# Fitting a nanobody to a heavy metal transport/detoxification protein

The surface this nanobody covers is part helix and part β-strand, with loops at its edge. It belongs to a heavy metal transport/detoxification protein from Planctomycetia, and it mixes small alanines and valines with tyrosines and charged side chains.

Target sequence: MSLLSRRSLLLAAAALTIAGLGSSVEARAESPAITYTTIQVKSMHCDACAKKIARKLYAIPGVVEVRADVPKNIAYVVPQKDKVLSPKQMWEAVEAAGFPVASLTGPTGTFQTKPR

Starting nanobody: QLQLVESGGGLVQAGGSLRLSCTASGFAYTMGWFRQGPGKEREFVASINVRIGLTNYADSVKGRFTISRDNAKNTLYLQMNSLKSEDTAVYYCAANRDPNSLYFYDPKSYAYWGKGTRVTVSS

Modelled complex:
């Protein structure tokens, strides 16, 4: 069953004209995982507020992008590839900017009180 | 220099659908759609973060419009369903090449703009 042709990498099929088809398998699986964190801030009413919050979030190692939706009081935190940021650190960063957090949702869970 | 070219606008009956396209000549960190109706200021419609696919929508279009991107063709799409007369506007494609830009909904965060494509929704 399985013999792999290396070079013709591209056209191994020839010698193997048979049935399978069956194909095997196919399966185009794709499951993009959500890797960013969404932080609902109780009160982030202005651009200056969002900038203070972003500055504190950017100080966390592994944060590469912060976005803000000021009308909806939401901050989004994007980590480096394959990095899982600490929910506690992000929560405390927003508090250190002077703003209370209502909730935080990321790859490790949803928190409605400060994570431990 | 990044150039953006929109297409797909036109006249459509209320309740109908249109799909807008925007081809970009290069890379951007964030791409979005804005619109400007008659006598109104330009307003945010939708955005997508190119790297991770995070999307955001104005409340007025959420559930009816879908932003998407074909990375291989460097093309941004806006699928507009259940169109209403208030959706009549010139639609602009916009792009941002600043990874530190904070505000995806603010036109001032976007340095690159297309010429726009007109959408008219009639009753």
């Amino acid at each position: 069953m399985s013999l792999l042709s290396r070079r013709s990498l591209l056209l191994a099929a020839a010698a193997l004209t048979i049935a399978g088809l069956g194909s095997s398998v196919e399966a185009r699986a794709e499951s993009p995982a959500i890797t960013y964190t969404t932080i609902q801030v109780k009160s982030m009413h202005c651009d200056a507020c969002a900038k203070k919050i972003a500055r504190k979030l950017y100080a966390i190692p592994g944060v590469v992008e912060v976005r803000a939706d000021v009308p909806k009081n939401i901050a989004y935190v994007v980590p480096q590839k394959d990095k899982v940021l600490s929910p506690k650190q992000m929560w405390e960063a927003v508090e250190a900017a002077g703003f209370p957090v209502a909730s935080l949702t990321g790859p490790t869970g949803t928190f409605q009180t400060k994570p431990r | 220099q990044l150039q953006l070219v929109e297409s797909g606008g036109g006249l459509v009956q209320a309740g109908g659908s249109l799909r807008l396209s925007c081809t970009a000549s290069g890379f951007a960190y964030t791409m979005g759609w804005f619109r400007q109706g008659p006598g109104k200021e330009r307003e945010f419609v939708a955005s997508i973060n190119v790297r991770i696919g995070l999307t955001n929508y104005a409340d007025s279009v959420k559930g009816r419009f879908t932003i998407s991107r074909d990375n291989a063709k460097n093309t941004l799409y806006l699928q507009m369903n259940s169109l209403k007369s208030e959706d009549t506007a010139v639609y602009y494609c916009a792009a941002n090449r600043d990874p530190n830009s904070l505000y995806f909904y603010d036109p001032k965060s976007y340095a690159y703009w297309g010429k726009g494509t007109r959408v008219t929704v009639s009753s």

Residues are numbered sequentially along each chain, with no antibody numbering scheme. All structures and binding effects here are computed predictions, not laboratory measurements.

Each round makes one substitution in the template, meaning the best design so far, and compares the two. The starting nanobody is the first template.

## Round 1: L54→I

Is L54→I positive, negative or null for affinity? Negative, the prediction says. Binder L54 rests against target Y36, R67 and Y76, whereas the isoleucine variant cannot be placed reliably on the target. The side chains are equally large, so branching nearer the backbone may be the problem.

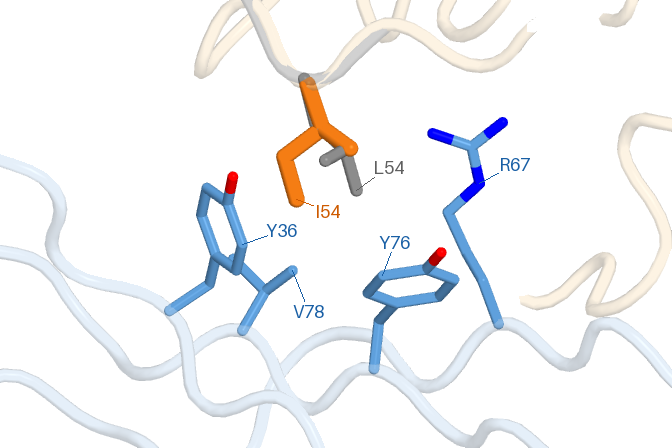
L54→I laid onto the template's pose near target Y36, R67, Y76 and V78, with the old side chain gray, the new one orange and target residues blue. Dashes in these pictures mark polar contacts in a single prediction; the discussion ignores those that don't recur across predictions.

## Round 2: Y105→F

What is the verdict on Y105→F? Predicted to be detrimental. Binder Y105 lies against target D69 and P71 and hydrogen-bonds to the backbone of V70. Phenylalanine keeps the ring without the hydroxyl, and the binding pose becomes uncertain. A wholly nonpolar side chain may suit this partly polar spot poorly.

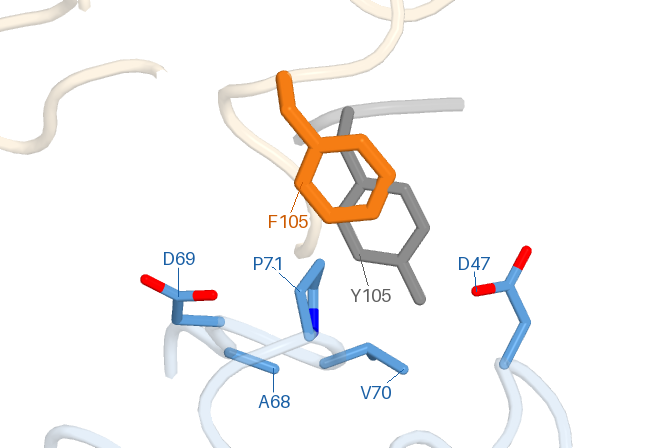
Y105→F beside target D69, V70 and P71.

## Round 3: L102→Y

L102→Y: keep or toss? Toss; predicted binding is far worse. Binder L102 nestles between target A50, K51 and A54 on a helix and V66, R67 and A68 on a strand, with a backbone-to-backbone hydrogen bond to A68. Tyrosine yields no trustworthy complex, probably because its long, polar-tipped ring does not fit that space.

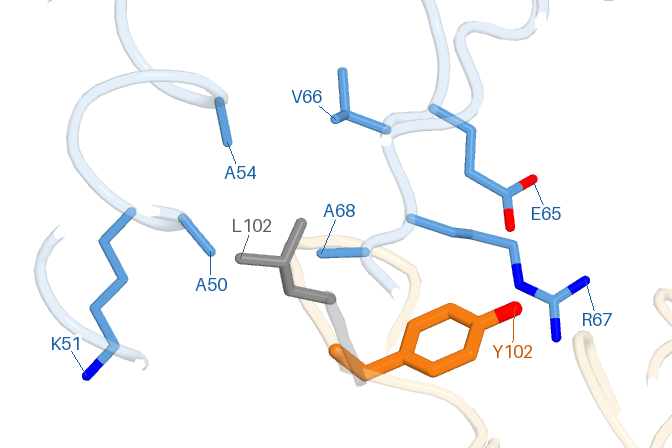
L102→Y laid onto the template's pose among target A50, K51, A54, V66 and A68.

## Round 4: Y105→N

How does Y105→N rate for affinity? Null, most likely: the prediction is about the same, and the template stays. Asparagine only grazes target D69 and P71 and lacks tyrosine's hydrogen bond to V70. Binder L54 also loses touch with target R67, and binder Y103 with target V70. The contacts do not explain why these losses cost so little.

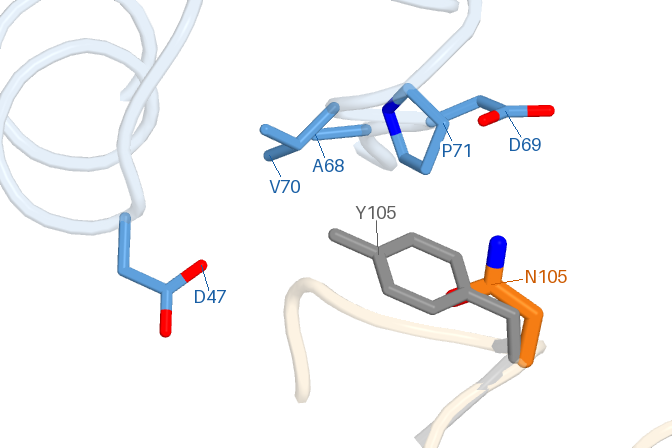
Y105→N beside target D69, V70 and P71.

## Round 5: Y105→I

And the verdict on Y105→I? Detrimental, as modelled. Isoleucine offers neither tyrosine's ring against target P71 nor its hydrogen bond to V70, and no dependable pose emerges. Since asparagine is tolerated and phenylalanine is not, polarity seems to matter more than size in this template.

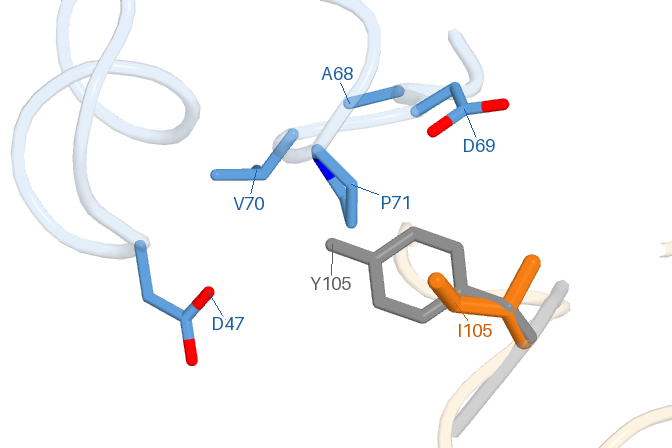
Y105→I laid onto the template's pose near target D69, V70 and P71.

## Round 6: Y103→W

Keep or toss Y103→W? Toss; binding is expected to worsen. Binder Y103 sits against target D47, A50, A68 and V70 and hydrogen-bonds to the D47 backbone. With tryptophan, the nanobody's placement is unclear. The double ring may be too bulky for a site that accommodates a single one.

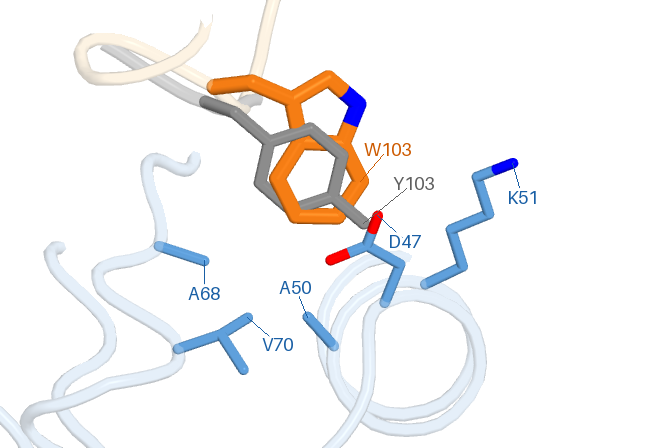
Y103→W among target D47, A50, K51, A68 and V70.

## Round 7: R51→M

Is R51→M a plus, a minus or neither for affinity? A predicted minus. Binder R51 only brushes target V64, E65, V78 and P79, yet the methionine variant has no convincing pose. Such light contacts explain little, although losing a positive charge near the target's acidic E65 could contribute.

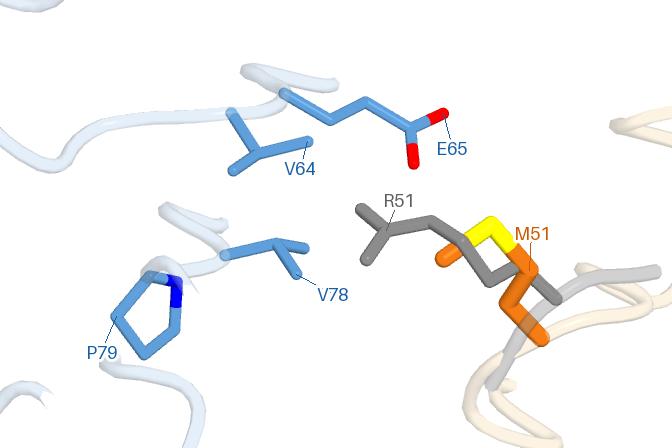
R51→M near target V64, E65, V78 and P79.

## Round 8: S47→M

What is the call on S47→M? Neutral in the prediction, so the template keeps serine. Binder S47 hydrogen-bonds to target R67, while methionine finds no lasting partner. Binder L54, L102 and F104 also lose their packing against R67, but backbone hydrogen bonds appear from binder P99 to target Y58 and from binder S101 to R67. The gains and losses may roughly cancel.

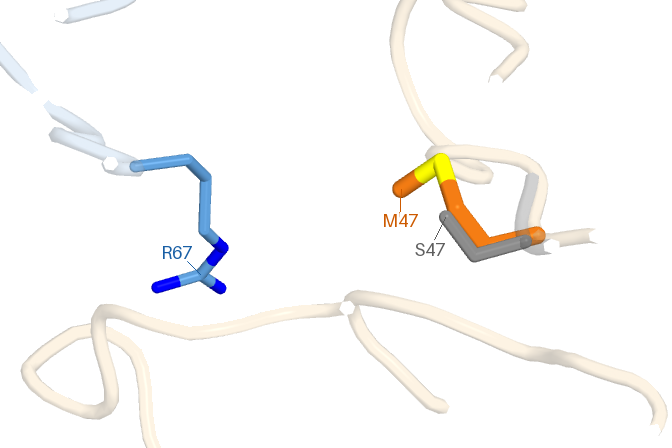
S47→M beside target R67.

## Round 9: N49→R

N49→R: keep or toss, binding-wise? Toss; modelled binding weakens. Binder N49 hydrogen-bonds to target E65. Arginine could in principle pair with that glutamate, but the variant cannot be positioned with confidence. Target R67 is also nearby, so repulsion between the arginines is a plausible cause.

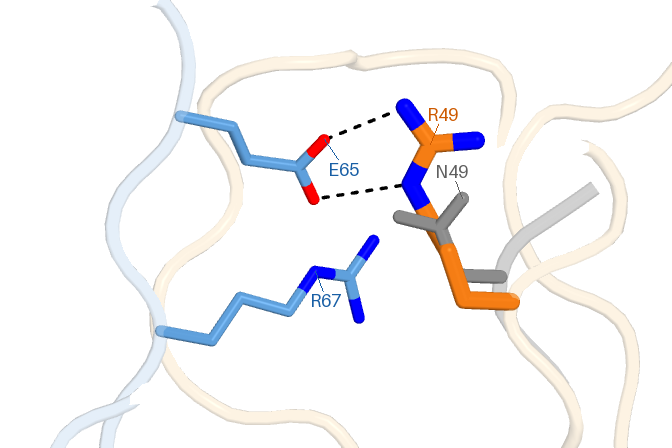
N49→R beside target E65 and R67.

## Round 10: L102→F

Does L102→F rate as positive, negative or null? Negative for computed affinity. Leucine's seat between target A50, A54, V66 and A68 gives way to an uncertain pose. Phenylalanine is hydrophobic too, so its result, taken with tyrosine's, suggests that an aromatic ring is too large or too rigid here.

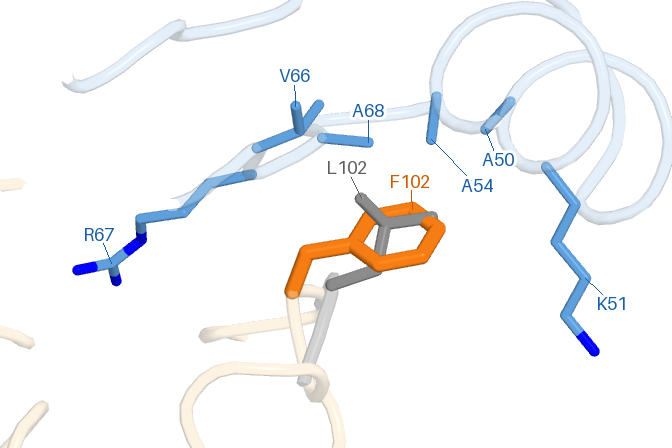
L102→F among target A50, K51, A54, V66, R67 and A68.

## Round 11: L102→D

The verdict on L102→D? Strongly detrimental, by prediction, with no reliable complex. Aspartate is close to leucine in size, but would bring a charge among the target alanines and valine that leucine touches. Stripping water from that charge is probably costly, so this site appears to select for both shape and hydrophobicity.

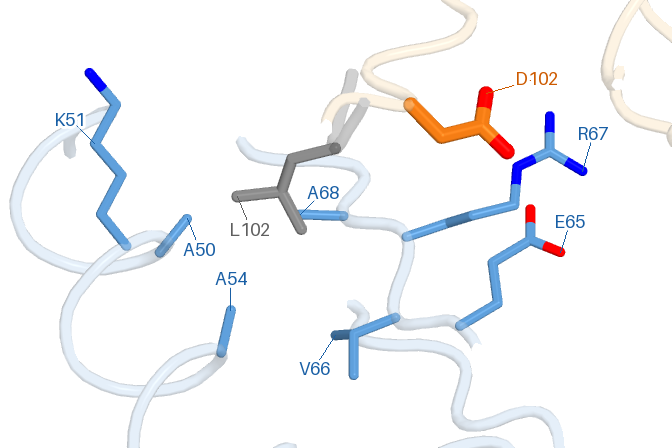
L102→D laid onto the template's pose among target A50, K51, A54, V66 and A68.

## Round 12: N100→R

Is N100→R one to keep or toss? Keep; predicted binding improves greatly, and this variant becomes the template. Binder N100 hardly reaches target Y58, whereas arginine lies against it. Arginine's long chain and flat, charged tip are generally good partners for an aromatic ring.

Binder P99 and S101 also gain backbone hydrogen bonds to target R67, while binder L54 and F104 lose contact with it. The benefit may therefore involve the surrounding loop as well as the new side chain.

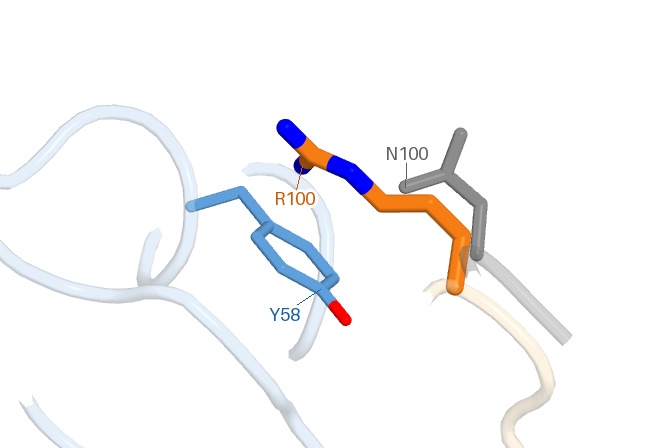
N100→R beside target Y58.

## Round 13: L54→I

How does L54→I rate on the template carrying R100? Negative for predicted affinity. Leucine and isoleucine both touch target Y36 and Y76, so the contacts do not account for the difference. Still, the result echoes round 1 and suggests a preference for leucine's shape.

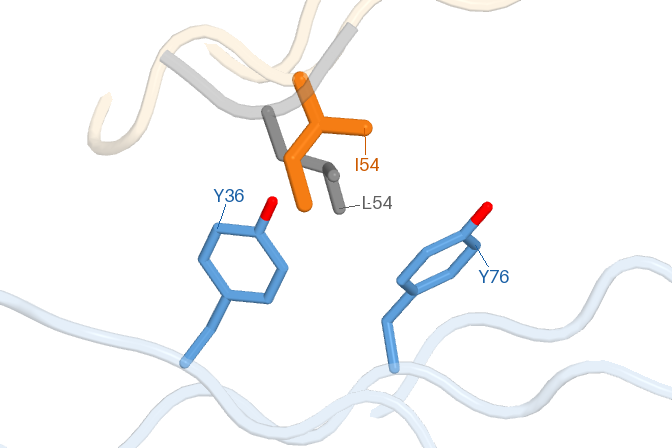
L54→I beside target Y36 and Y76.

## Round 14: R97→S

What is the verdict on R97→S? Computed to be detrimental. Neither side chain at binder position 97 holds a consistent contact with the target, and the variant even gains a hydrogen bond from binder T30 to target R67. The interface offers no explanation; perhaps arginine supports the nanobody's own loop.

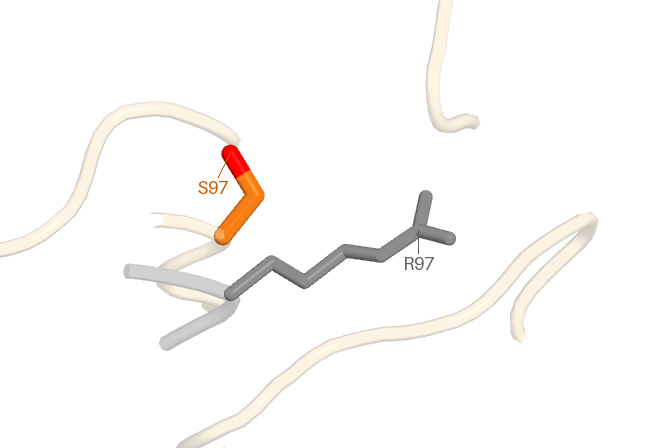
R97→S, with no target residue close enough to be drawn.

## Round 15: N49→F

N49→F: keep or toss? Keep; binding is predicted to improve, and F49 joins R100 in the template. Asparagine's hydrogen bond to target E65 is exchanged for a ring lying against target R67 and Y76, both of which offer flat surfaces.

Elsewhere, binder Y29 meets target E65, binder T30 hydrogen-bonds to target R67, and binder R51 reaches target I34. The binder gives up N56's hydrogen bond and F104's contact with target Y76, along with D59's salt bridge to target K72. The new interactions apparently outweigh the old.

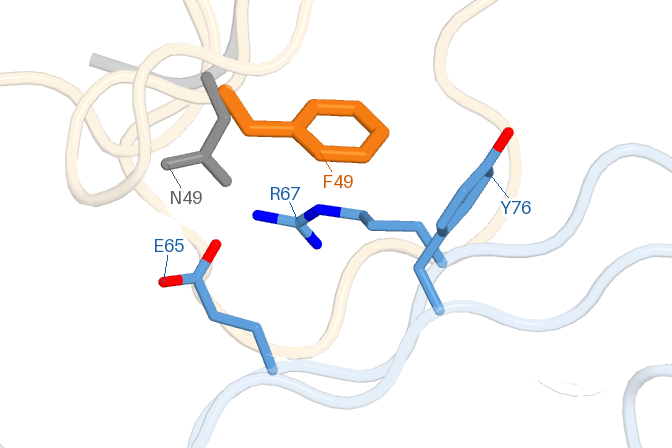
N49→F beside target E65, R67 and Y76.

## Round 16: Y103→F

Is Y103→F positive, negative or null for affinity? Positive, as predicted, so the template takes on F103. The ring still touches target D47, A50, K51, A68 and V70, and only the hydrogen bond to the D47 backbone goes. That bond may not have repaid the cost of taking a hydroxyl out of water.

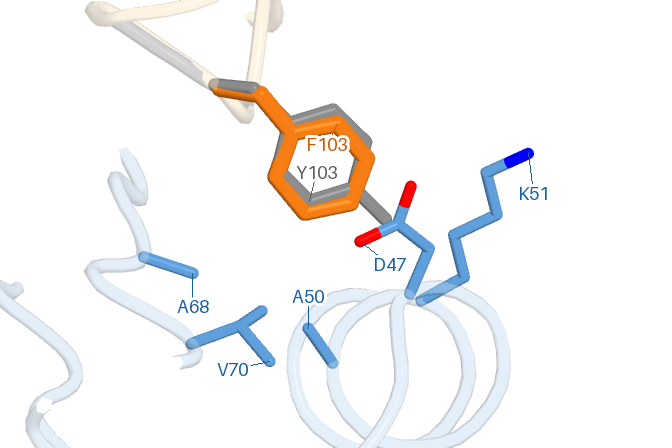
Y103→F among target D47, A50, K51, A68 and V70.

## Round 17: Y105→N

What is the verdict on Y105→N with F49, R100 and F103 in place? Detrimental to modelled binding, so tyrosine stays. Binder Y105 touches target P71 and hydrogen-bonds to the V70 backbone, while asparagine makes no persistent contact. The same substitution is neutral in round 4, a reminder that tolerance can depend on the rest of the interface.

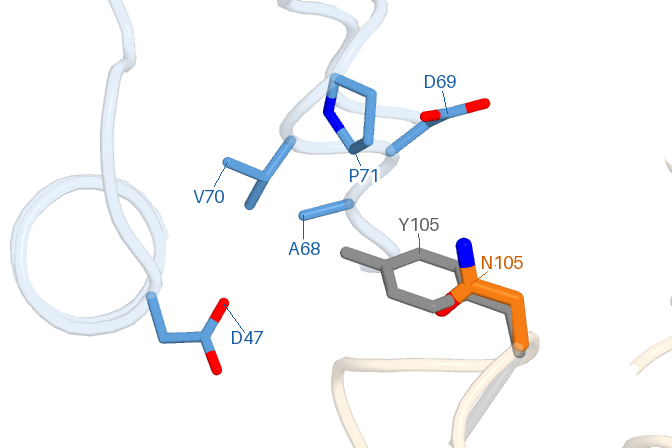
Y105→N near target D69, V70 and P71.

## The top-ranked design

The best variant of the series is N49→F + N100→R + Y103→F. It is predicted to bind far better than the starting nanobody, and its interface is modelled with confidence.

Its sequence: QLQLVESGGGLVQAGGSLRLSCTASGFAYTMGWFRQGPGKEREFVASIFVRIGLTNYADSVKGRFTISRDNAKNTLYLQMNSLKSEDTAVYYCAANRDPRSLFFYDPKSYAYWGKGTRVTVSS

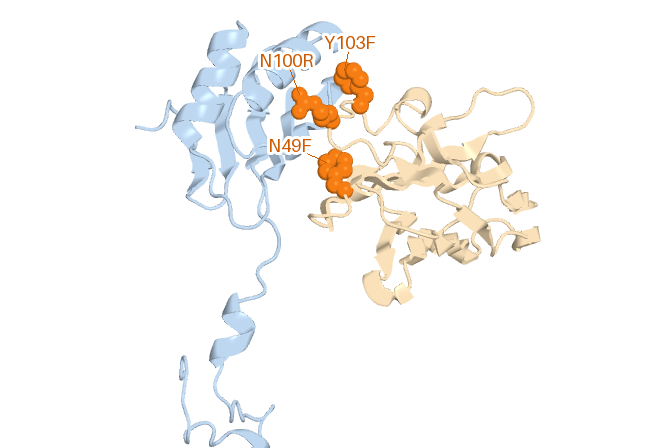
The whole complex, with the target pale blue, the binder pale orange and the side chains changed by N49→F + N100→R + Y103→F as orange spheres.

## What this target wants from a binder

The predictions favor an interface built around binder residues 99 to 105. Leucine at 102 fills the space between the target's helix and strand and pairs its backbone with target A68. Beside it, phenylalanine is preferred at 103, arginine at 100 against target Y58, and tyrosine at 105 to reach the target's V70 backbone. Binder P99 and S101 add backbone hydrogen bonds to target R67.

On the neighboring surface, they favor phenylalanine at binder position 49 against target R67 and Y76, and leucine at 54 against target Y36 and Y76. Binder R51, which forms a salt bridge with target E65 in the top design, is worth retaining. So is binder R97, despite having no regular target partner.

The binder substitutions to avoid, by these predictions, are tyrosine, phenylalanine or aspartate at 102, tryptophan at 103, arginine at 49 and isoleucine at 54. At 105, the nonpolar replacements fare poorly, and asparagine is tolerated only in the starting design. Overall, the predictions favor side chains that closely match the target's shape, even when that means giving up a hydrogen bond.